# Tuning a nanobody against lactose-specific EIIA

The target is the lactose-specific EIIA component of the phosphotransferase system in Bacillota, which couples sugar uptake to phosphorylation. The site is a helical face mixing hydrophobic and acidic side chains.

Target sequence: MTREELELTTIEIVAFAGDARSKYLGALEAANKGDFNKAEELIEEGNECIQEAHKTQTSMIQAEAAGEKIDVGFLVVHAQDHLMTVMLLRDLVKNFINLYKKCN

Starting nanobody: QLQLVESGGGLVQAGGSMRLSCAASGTLIVVRMGWHRQAPGKQRELVAKIGAVTPTYDDSVKGRFTISRDNTKNTVYLQMNSLKVEDTAVYYCAATARGSGLPTYWGQGTQVTVSS

The two are predicted to dock like this:
Amino acid sequence: MTREELELTTIEIVAFAGDARSKYLGALEAANKGDFNKAEELIEEGNECIQEAHKTQTSMIQAEAAGEKIDVGFLVVHAQDHLMTVMLLRDLVKNFINLYKKCN
Amino acid sequence: QLQLVESGGGLVQAGGSMRLSCAASGTLIVVRMGWHRQAPGKQRELVAKIGAVTPTYDDSVKGRFTISRDNTKNTVYLQMNSLKVEDTAVYYCAATARGSGLPTYWGQGTQVTVSS
Repeated sequence: MTREELELTTIEIVAFAGDARSKYLGALEAANKGDFNKAEELIEEGNECIQEAHKTQTSMIQAEAAGEKIDVGFLVVHAQDHLMTVMLLRDLVKNFINLYKKCN
Repeated sequence: QLQLVESGGGLVQAGGSMRLSCAASGTLIVVRMGWHRQAPGKQRELVAKIGAVTPTYDDSVKGRFTISRDNTKNTVYLQMNSLKVEDTAVYYCAATARGSGLPTYWGQGTQVTVSS
């Protein structure tokens, strides 16, 4: 991949992962207030965002598998950090929602 | 904020070609750009979108339309070949930008009319 392609790809991953993070954190806030319908809407929106980030990551993996050299630097690591931490948040959000339901 | 300025529309005969352009200006980082269209009496529909490198096309335009992006100018292009009367619509530029969330911004629209 060219430097410019790599930069745009990482911007795209960070943008969609960041939006997913905001949706999941918003879902937890809504659940804390007892609005579980809003919480589910925000989780669904977050899942859509994380799918977009994952598609972009997949394109990088496919390019490397096809023999393209991927220059792994701080840009790529930063994009992966955003994606991986949001994937963990996605896995935990259901557990937090269930906890809030027991308190309401 | 983000402003989108479209150009390149007009009248063309069936079988002809036309190229649309859309330039994004403003303070927001543009993540994706694309084109939608709205034919008379129909809903606005996606034509094509492009992120960093991977374009997506509606099935009705695959093989005839090509979307491309000039990242240095934040400009997106739609090359429309083998135009059909059914392609007649108002074409809208769209951009997804990094702001509060990932808002979508729209251009004013440009008329494309394909005559038989």

All structures here are computed, and every verdict on binding comes from a prediction about the interface, not a measurement.

Numbering is sequential along each chain, without an antibody scheme. Initially, the nanobody reaches the target through Ile29, Val31 and Arg32 in its CDR1 loop, Ala52 in CDR2 and Leu102 in CDR3. Each variant mutates the best nanobody so far, called the reference, and replaces it only by doing better.

## Arginine in place of Thr56, proline in place of Gly101

Thr56 has no steady partner, and Gly101 grazes target Asp19. What does changing these peripheral positions do?

Result: Predicted affinity decreases sharply. No reliable pose emerges, so contacts cannot explain why.

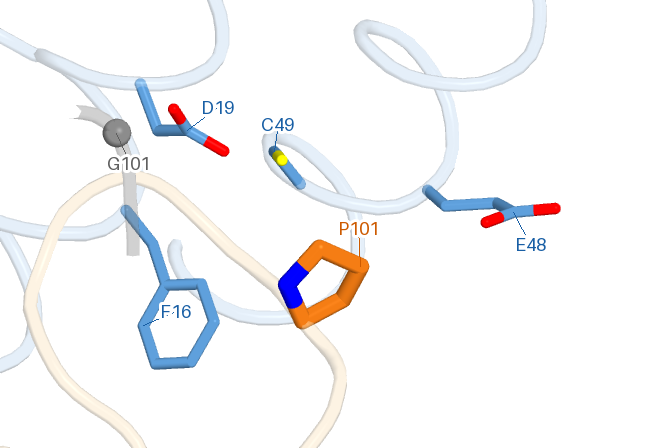
Proline (orange) replaces Gly101 (gray), overlaid on the reference pose near target Asp19 and Glu48 (blue). The close-ups each come from a single predicted structure, whose polar contacts are dashed; the text follows the consensus of the predictions, so the two can differ.

## Isoleucine in place of Val31, lysine of Gly51, tyrosine of Val53, tryptophan of Leu102

Val31 meets target Glu12 and Ala15, while Leu102 covers Ala15, Phe16 and Asp19. Gly51 skims Glu12, and Val53 is free. How do larger residues fare?

Result: This variant is far less likely to bind, by the model, and has no dependable pose. Crowding is one possible cause.

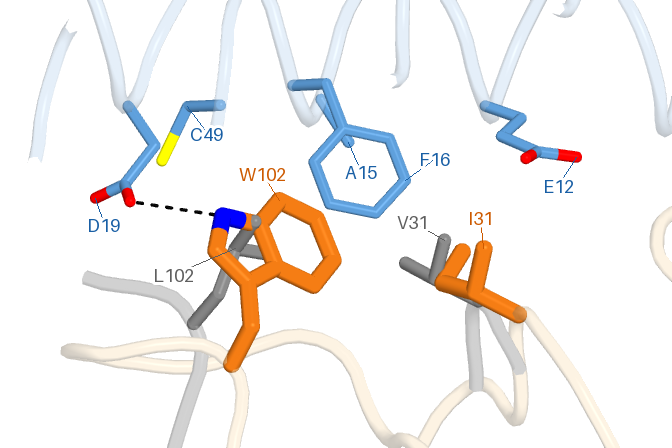
Trp102 and Ile31 appear with target Glu12, Ala15 and Phe16.

## Phenylalanine in place of Ala52, proline in place of Gly101

Ala52 rests on target Leu8 and Thr9, with a backbone hydrogen bond to Glu12. Gly101 brushes Asp19. Do rings suit these spots?

Result: Predicted affinity decreases. The placement is uncertain, and neither mutation can be singled out.

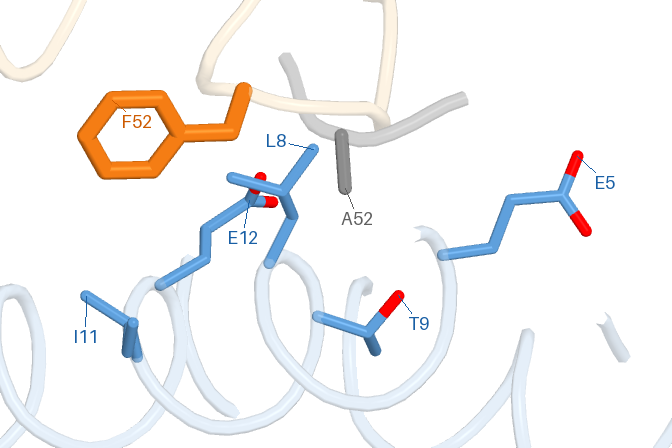
Phenylalanine replaces Ala52 near target Leu8, Thr9 and Glu12.

## Isoleucine in place of Val31, glutamine of Arg32, prolines of Ala52 and Gly101

Arg32 lies against target Phe16 and forms salt bridges with Glu12 and Glu52. Val31 and Ala52 also meet Glu12, while Gly101 skims Asp19. What if all three loops change?

Result: Binding becomes far less likely, by the model, with no clear pose. Two prolines may restrict the loops too much.

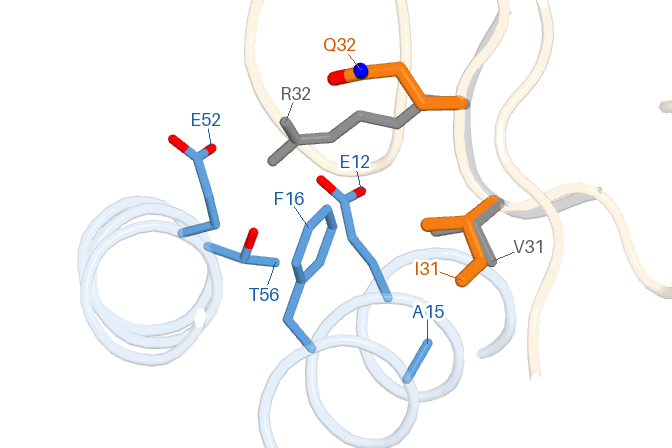
Gln32 and Ile31 are overlaid on the reference pose by target Glu12, Phe16 and Glu52.

## Lysine in place of Ala52, tyrosine in place of Val53

Ala52 touches target Leu8 and Thr9, while Val53 lacks a steady contact. Does CDR2 accept charge and bulk here?

Result: Predicted affinity decreases steeply, and no pose is convincing. Lysine may be a poor neighbour for the target's hydrophobic Leu8.

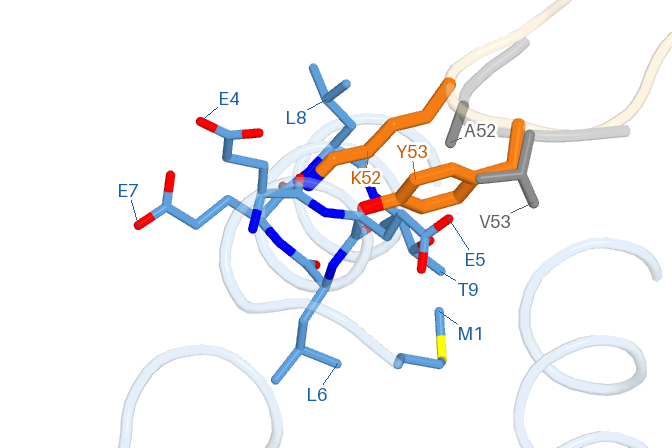
Lys52 and Tyr53 are overlaid on the reference pose near target Glu5 and Leu8.

## Arginine in place of Gly51, serine of Ala52, lysine of Arg98, alanine of Gly101

Ala52 sits on target Leu8 and Thr9. Gly51, Arg98 and Gly101 only graze Glu12, Val14 and Asp19, respectively. What does extra positive charge bring?

Result: By the model, this variant is much less likely to bind. Without a trustworthy pose, the cause stays open.

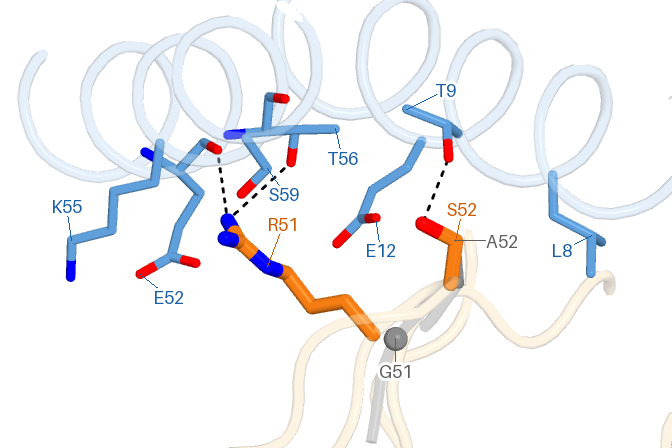
Ser52 and Arg51 appear with target Leu8, Glu12 and Glu52.

## Glutamine in place of Arg32, phenylalanine in place of Thr54

Arg32 pairs with target Glu12 and Glu52, while Thr54 has no steady partner. What comes of removing a charge and adding a ring?

Result: Predicted affinity increases greatly, and this becomes the reference. Gln32 gives up both salt bridges but keeps target Phe16 and hydrogen-bonds to Glu52, which now also pairs with nanobody Lys49. Phe54 settles against target Ser59, Met60 and Ala63. Burying that patch plausibly helps, though the two mutations are not tested separately.

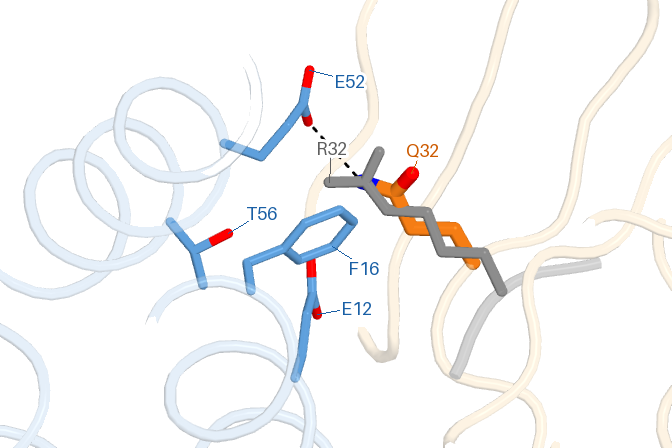
Glutamine replaces Arg32 near target Glu12, Phe16 and Glu52.

## Leucine in place of Ile29, tyrosine of Lys49, histidine of Ala52, aspartate of Val53

Ile29 now skims target Ile11, Lys49 pairs with Glu52, Ala52 meets Leu8 and Glu12, and Val53 touches Glu5. How adaptable are these contacts?

Result: Predicted affinity decreases sharply, leaving no reliable pose. Removing a lysine and adding an aspartate probably suits this acidic surface poorly.

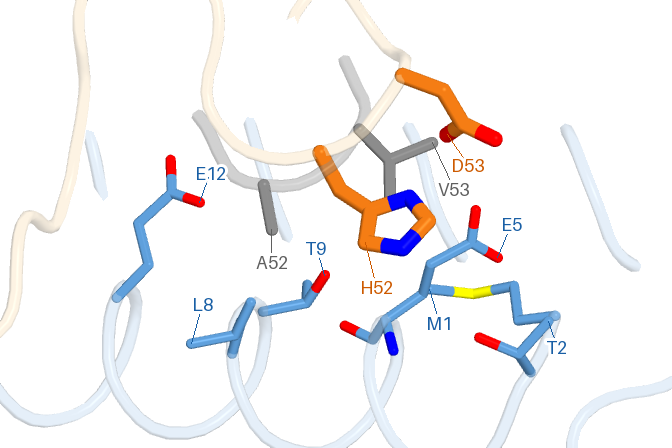
His52 and Asp53 are overlaid on the reference pose near target Glu5 and Leu8.

## Arginine in place of Thr56, proline in place of Gly101, revisited

Thr56 brushes target Lys55, and Gly101 brushes Asp19. How does this pair behave on the new reference?

Result: The variant is less likely to bind, by the model. Arg56 forms a salt bridge with target Glu52, and Pro101 reaches Glu48 and Cys49. Nanobody Leu102 leaves Ala15 and Phe16, but this mix of gains and losses offers no clear explanation.

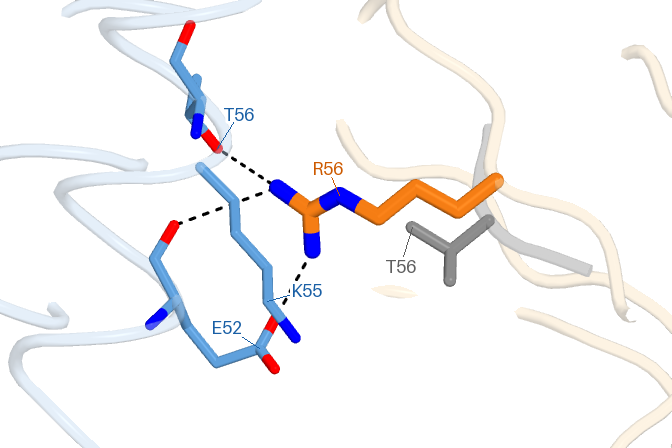
Arginine replaces nanobody Thr56 beside target Glu52, Lys55 and Thr56.

## Serine in place of Ile29, isoleucine of Gly51, arginine of Phe54, leucine of Gly101

Phe54 covers target Ser59, Met60 and Ala63, while the others graze Ile11, Glu12 and Asp19. Can the hydrophobic bulk be redistributed?

Result: Binding is far less likely, by the model, and the pose is unresolved. Charged arginine may be a poor substitute for the ring.

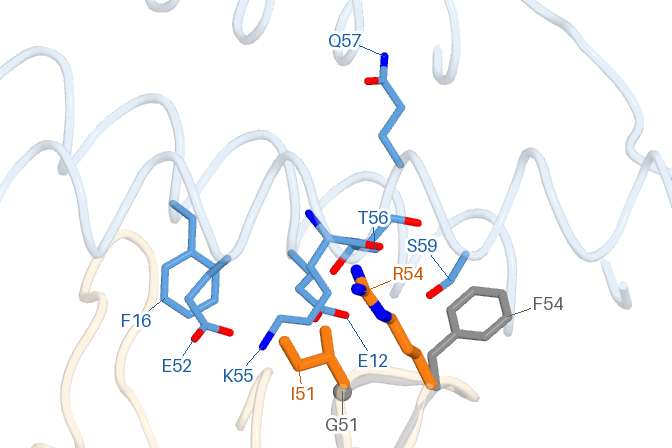
Arg54 and Ile51 are overlaid on the reference pose near target Glu12, Lys55 and Ser59.

## Glutamine in place of both Phe54 and Leu102

Phe54 occupies the target's Met60 patch, and Leu102 lies on Ala15, Phe16 and Asp19. Can polar residues serve instead?

Result: Predicted affinity decreases greatly, with no dependable pose. Glutamine's amide is costly to take out of water, which may explain the loss.

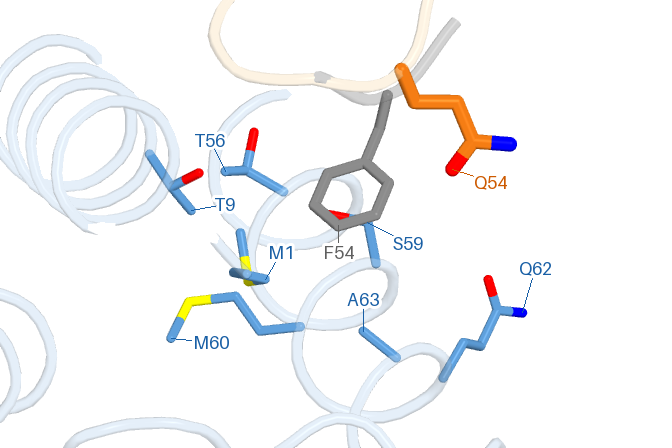
Glutamine replaces Phe54 near target Ser59, Met60 and Ala63.

## Alanine in place of Val31, serine in place of Gly101

Val31 presses against target Glu12 and Phe16, while Gly101 skims Asp19. How much do small changes matter?

Result: A large decrease in predicted affinity follows, and the pose shifts. Ser101 hydrogen-bonds to target Glu48, but Ala31 hardly reaches Phe16 and Phe54 loses Ala63. Position 31 may need more bulk.

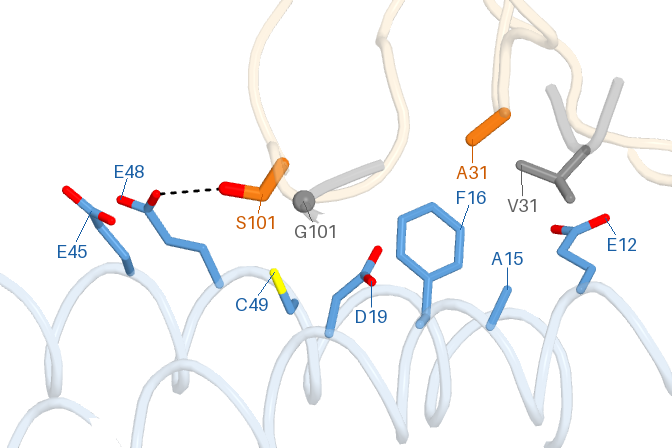
Ala31 and Ser101 appear with target Phe16, Glu48 and Cys49.

## Tyrosine in place of Val53, serine in place of Phe54

Val53 touches target Glu5, and Phe54 covers the Met60 patch. Can the aromatic ring move one position along?

Result: The model makes this variant far less likely to bind. Tyr53 reaches target Met1, Ser59 and Ala63 and hydrogen-bonds to Glu68, while Ser54 bonds to Ser59. Neither covers Met60, which may matter more than the added polar contacts.

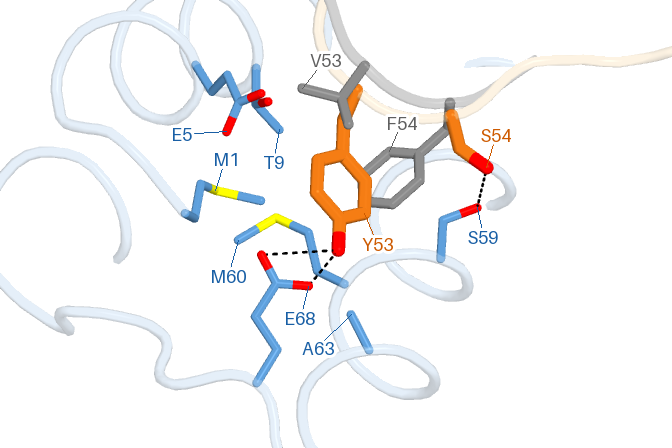
Tyr53 and Ser54 appear with target Ser59, Met60 and Glu68.

## Proline in place of Val31, isoleucine of Lys49, tyrosine of Arg98, isoleucine of Leu102

Val31 and Leu102 share target Phe16, Lys49 pairs with Glu52, and Arg98 grazes Ile11. What does a less charged surface do?

Result: Predicted affinity decreases steeply, and the nanobody docks differently. Pro31 meets target Val14 and His82, Tyr98 meets His78, Ile49 skims Ser22, and Ile102 is free. The new contacts apparently cannot replace the old ones.

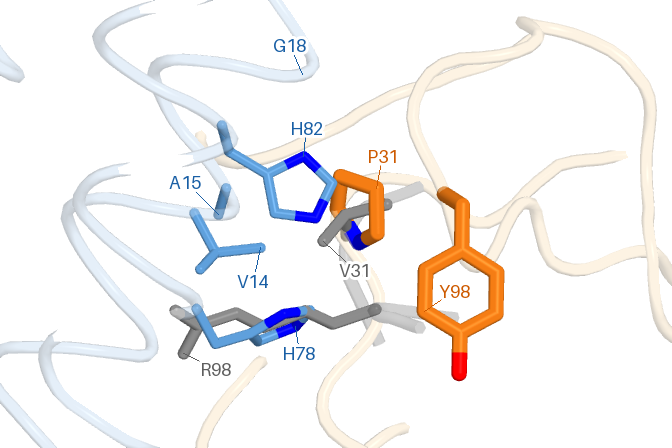
Pro31 and Tyr98 appear near target Val14, His78 and His82, with the reference overlaid on the new pose.

## Isoleucine in place of Gln32, arginine in place of Lys49

Gln32 touches target Phe16 and hydrogen-bonds to Glu52, the salt-bridge partner of Lys49. Is there latitude around this glutamate?

Result: By the model, binding is much less likely. Ile32 keeps target Phe16 without the hydrogen bond, and Arg49 preserves the salt bridge. These modest differences do not explain so large a fall.

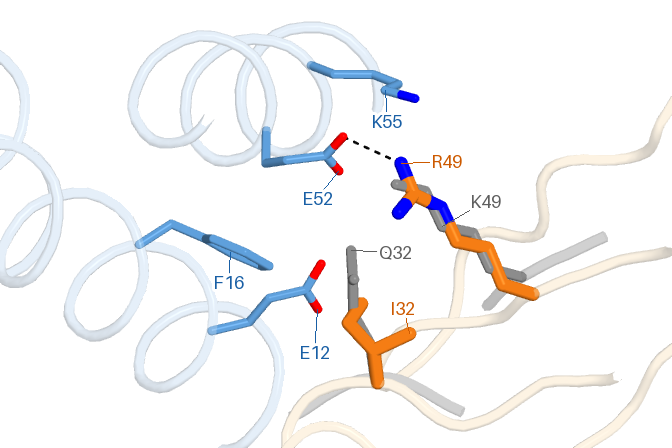
Ile32 and Arg49 appear with target Phe16 and Glu52.

## Isoleucine in place of Val31, leucine of Gln32, phenylalanine of Ala52, arginine of Thr56

Val31 and Gln32 span target Glu12, Phe16 and Glu52. Ala52 meets Leu8 and Glu12, and Thr56 brushes Lys55. Is there room for more bulk?

Result: Predicted affinity increases, making this the reference. In a shifted pose, Ile31 and Leu32 flank target Phe16, Phe52 lies across Leu8 and Glu12, and Arg56 pairs with Glu52. Nanobody Arg98 gains Ala15 and a salt bridge to Asp19 as Leu102 leaves Ala15 and Phe16.

Fuller packing and new charge pairs probably work together. Three of these mutations appear in earlier losing variants, so their context seems to matter.

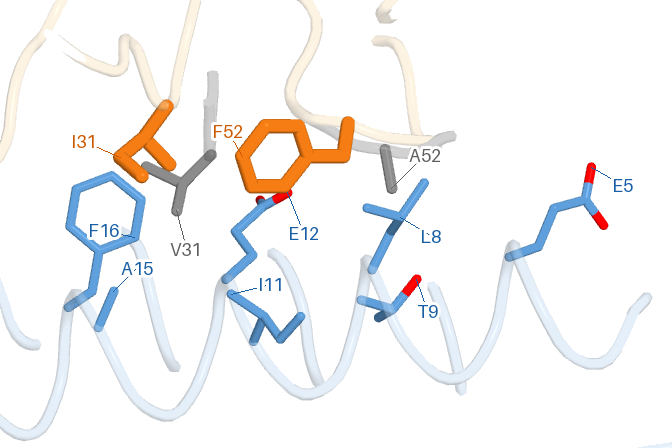
Phe52 and Ile31 appear with target Leu8, Glu12 and Phe16.

## Histidine in place of Phe52, tyrosine in place of Arg98

Phe52 covers target Leu8 and Glu12, while Arg98 touches Ala15 and pairs with Asp19. How do polar rings compare?

Result: Predicted affinity decreases sharply. His52 keeps both partners and adds a hydrogen bond to target Glu12, while Tyr98 keeps only Ala15. Asp19 loses its salt bridge and its hydrogen bond to nanobody Gly99, a plausible cost.

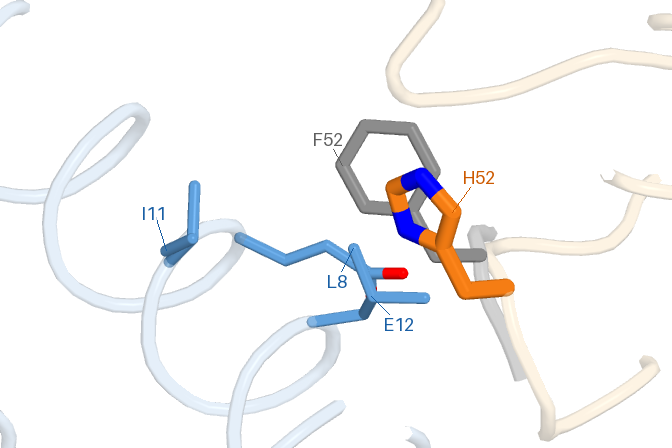
Histidine replaces Phe52 beside target Leu8, Ile11 and Glu12.

## Alanine in place of Phe52, threonine in place of Phe54

Phe52 rests on target Leu8 and Glu12, and Phe54 on Met1, Thr9, Ser59, Met60 and Ala63. What if both revert?

Result: The variant is far less likely to bind, by the model, and lacks a clear pose. At least one ring appears to be an anchor.

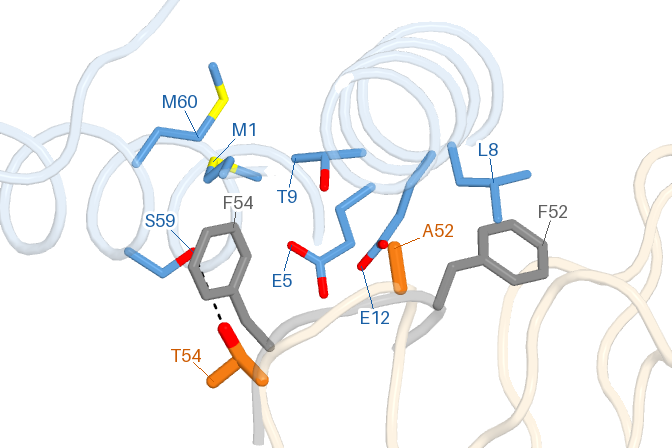
Thr54 and Ala52 appear with target Leu8, Thr9 and Met60.

## Threonine in place of Arg56, tryptophan in place of Arg98

These arginines form salt bridges with target Glu52 and Asp19, respectively. Can neutral residues stand in?

Result: Predicted affinity decreases greatly, with no reliable pose. Lost charge pairing may be responsible, as may tryptophan's bulk.

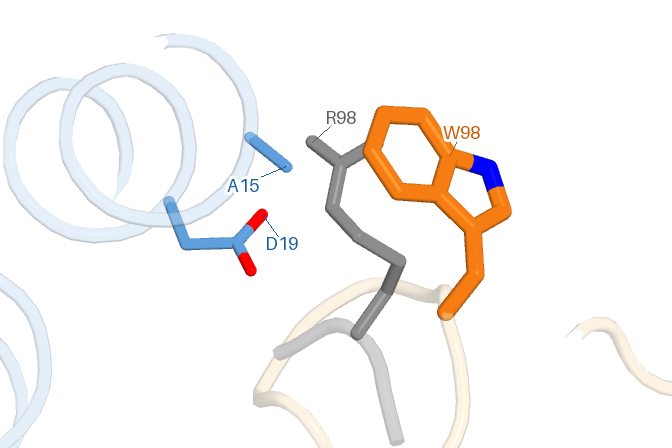
Tryptophan replaces Arg98, overlaid on the reference pose near target Ala15 and Asp19.

## What this target wants from a binder

The best design carries Ile31, Leu32, Phe52, Phe54 and Arg56. Its predicted affinity is far above the start's, though the modelled interface is only moderately certain.

Final sequence: QLQLVESGGGLVQAGGSMRLSCAASGTLIVILMGWHRQAPGKQRELVAKIGFVFPRYDDSVKGRFTISRDNTKNTVYLQMNSLKVEDTAVYYCAATARGSGLPTYWGQGTQVTVSS

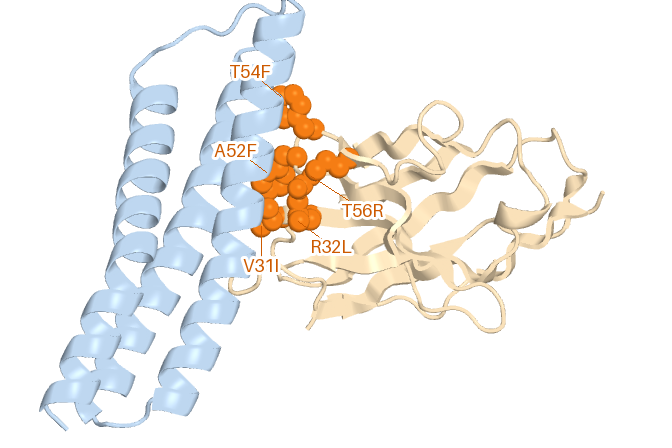
The final complex shows the target in pale blue, the nanobody in pale orange and mutated side chains as orange spheres.

The predictions favor two phenylalanines in CDR2, with Phe54 on the target's Met60 patch and Phe52 across Leu8 and Glu12. In CDR1, they favor aliphatic Ile31 and Leu32 against target Phe16. Positive side chains complete the interface: Lys49 and Arg56 pair with target Glu52, and Arg98 with Asp19.

The predictions disfavor polar residues at nanobody position 54, a smaller side chain at 31, and removal of those positive charges. Every variant altering Gly51 or Gly101 also fares worse. Because the mutations always come in groups, these preferences describe combinations more surely than single residues.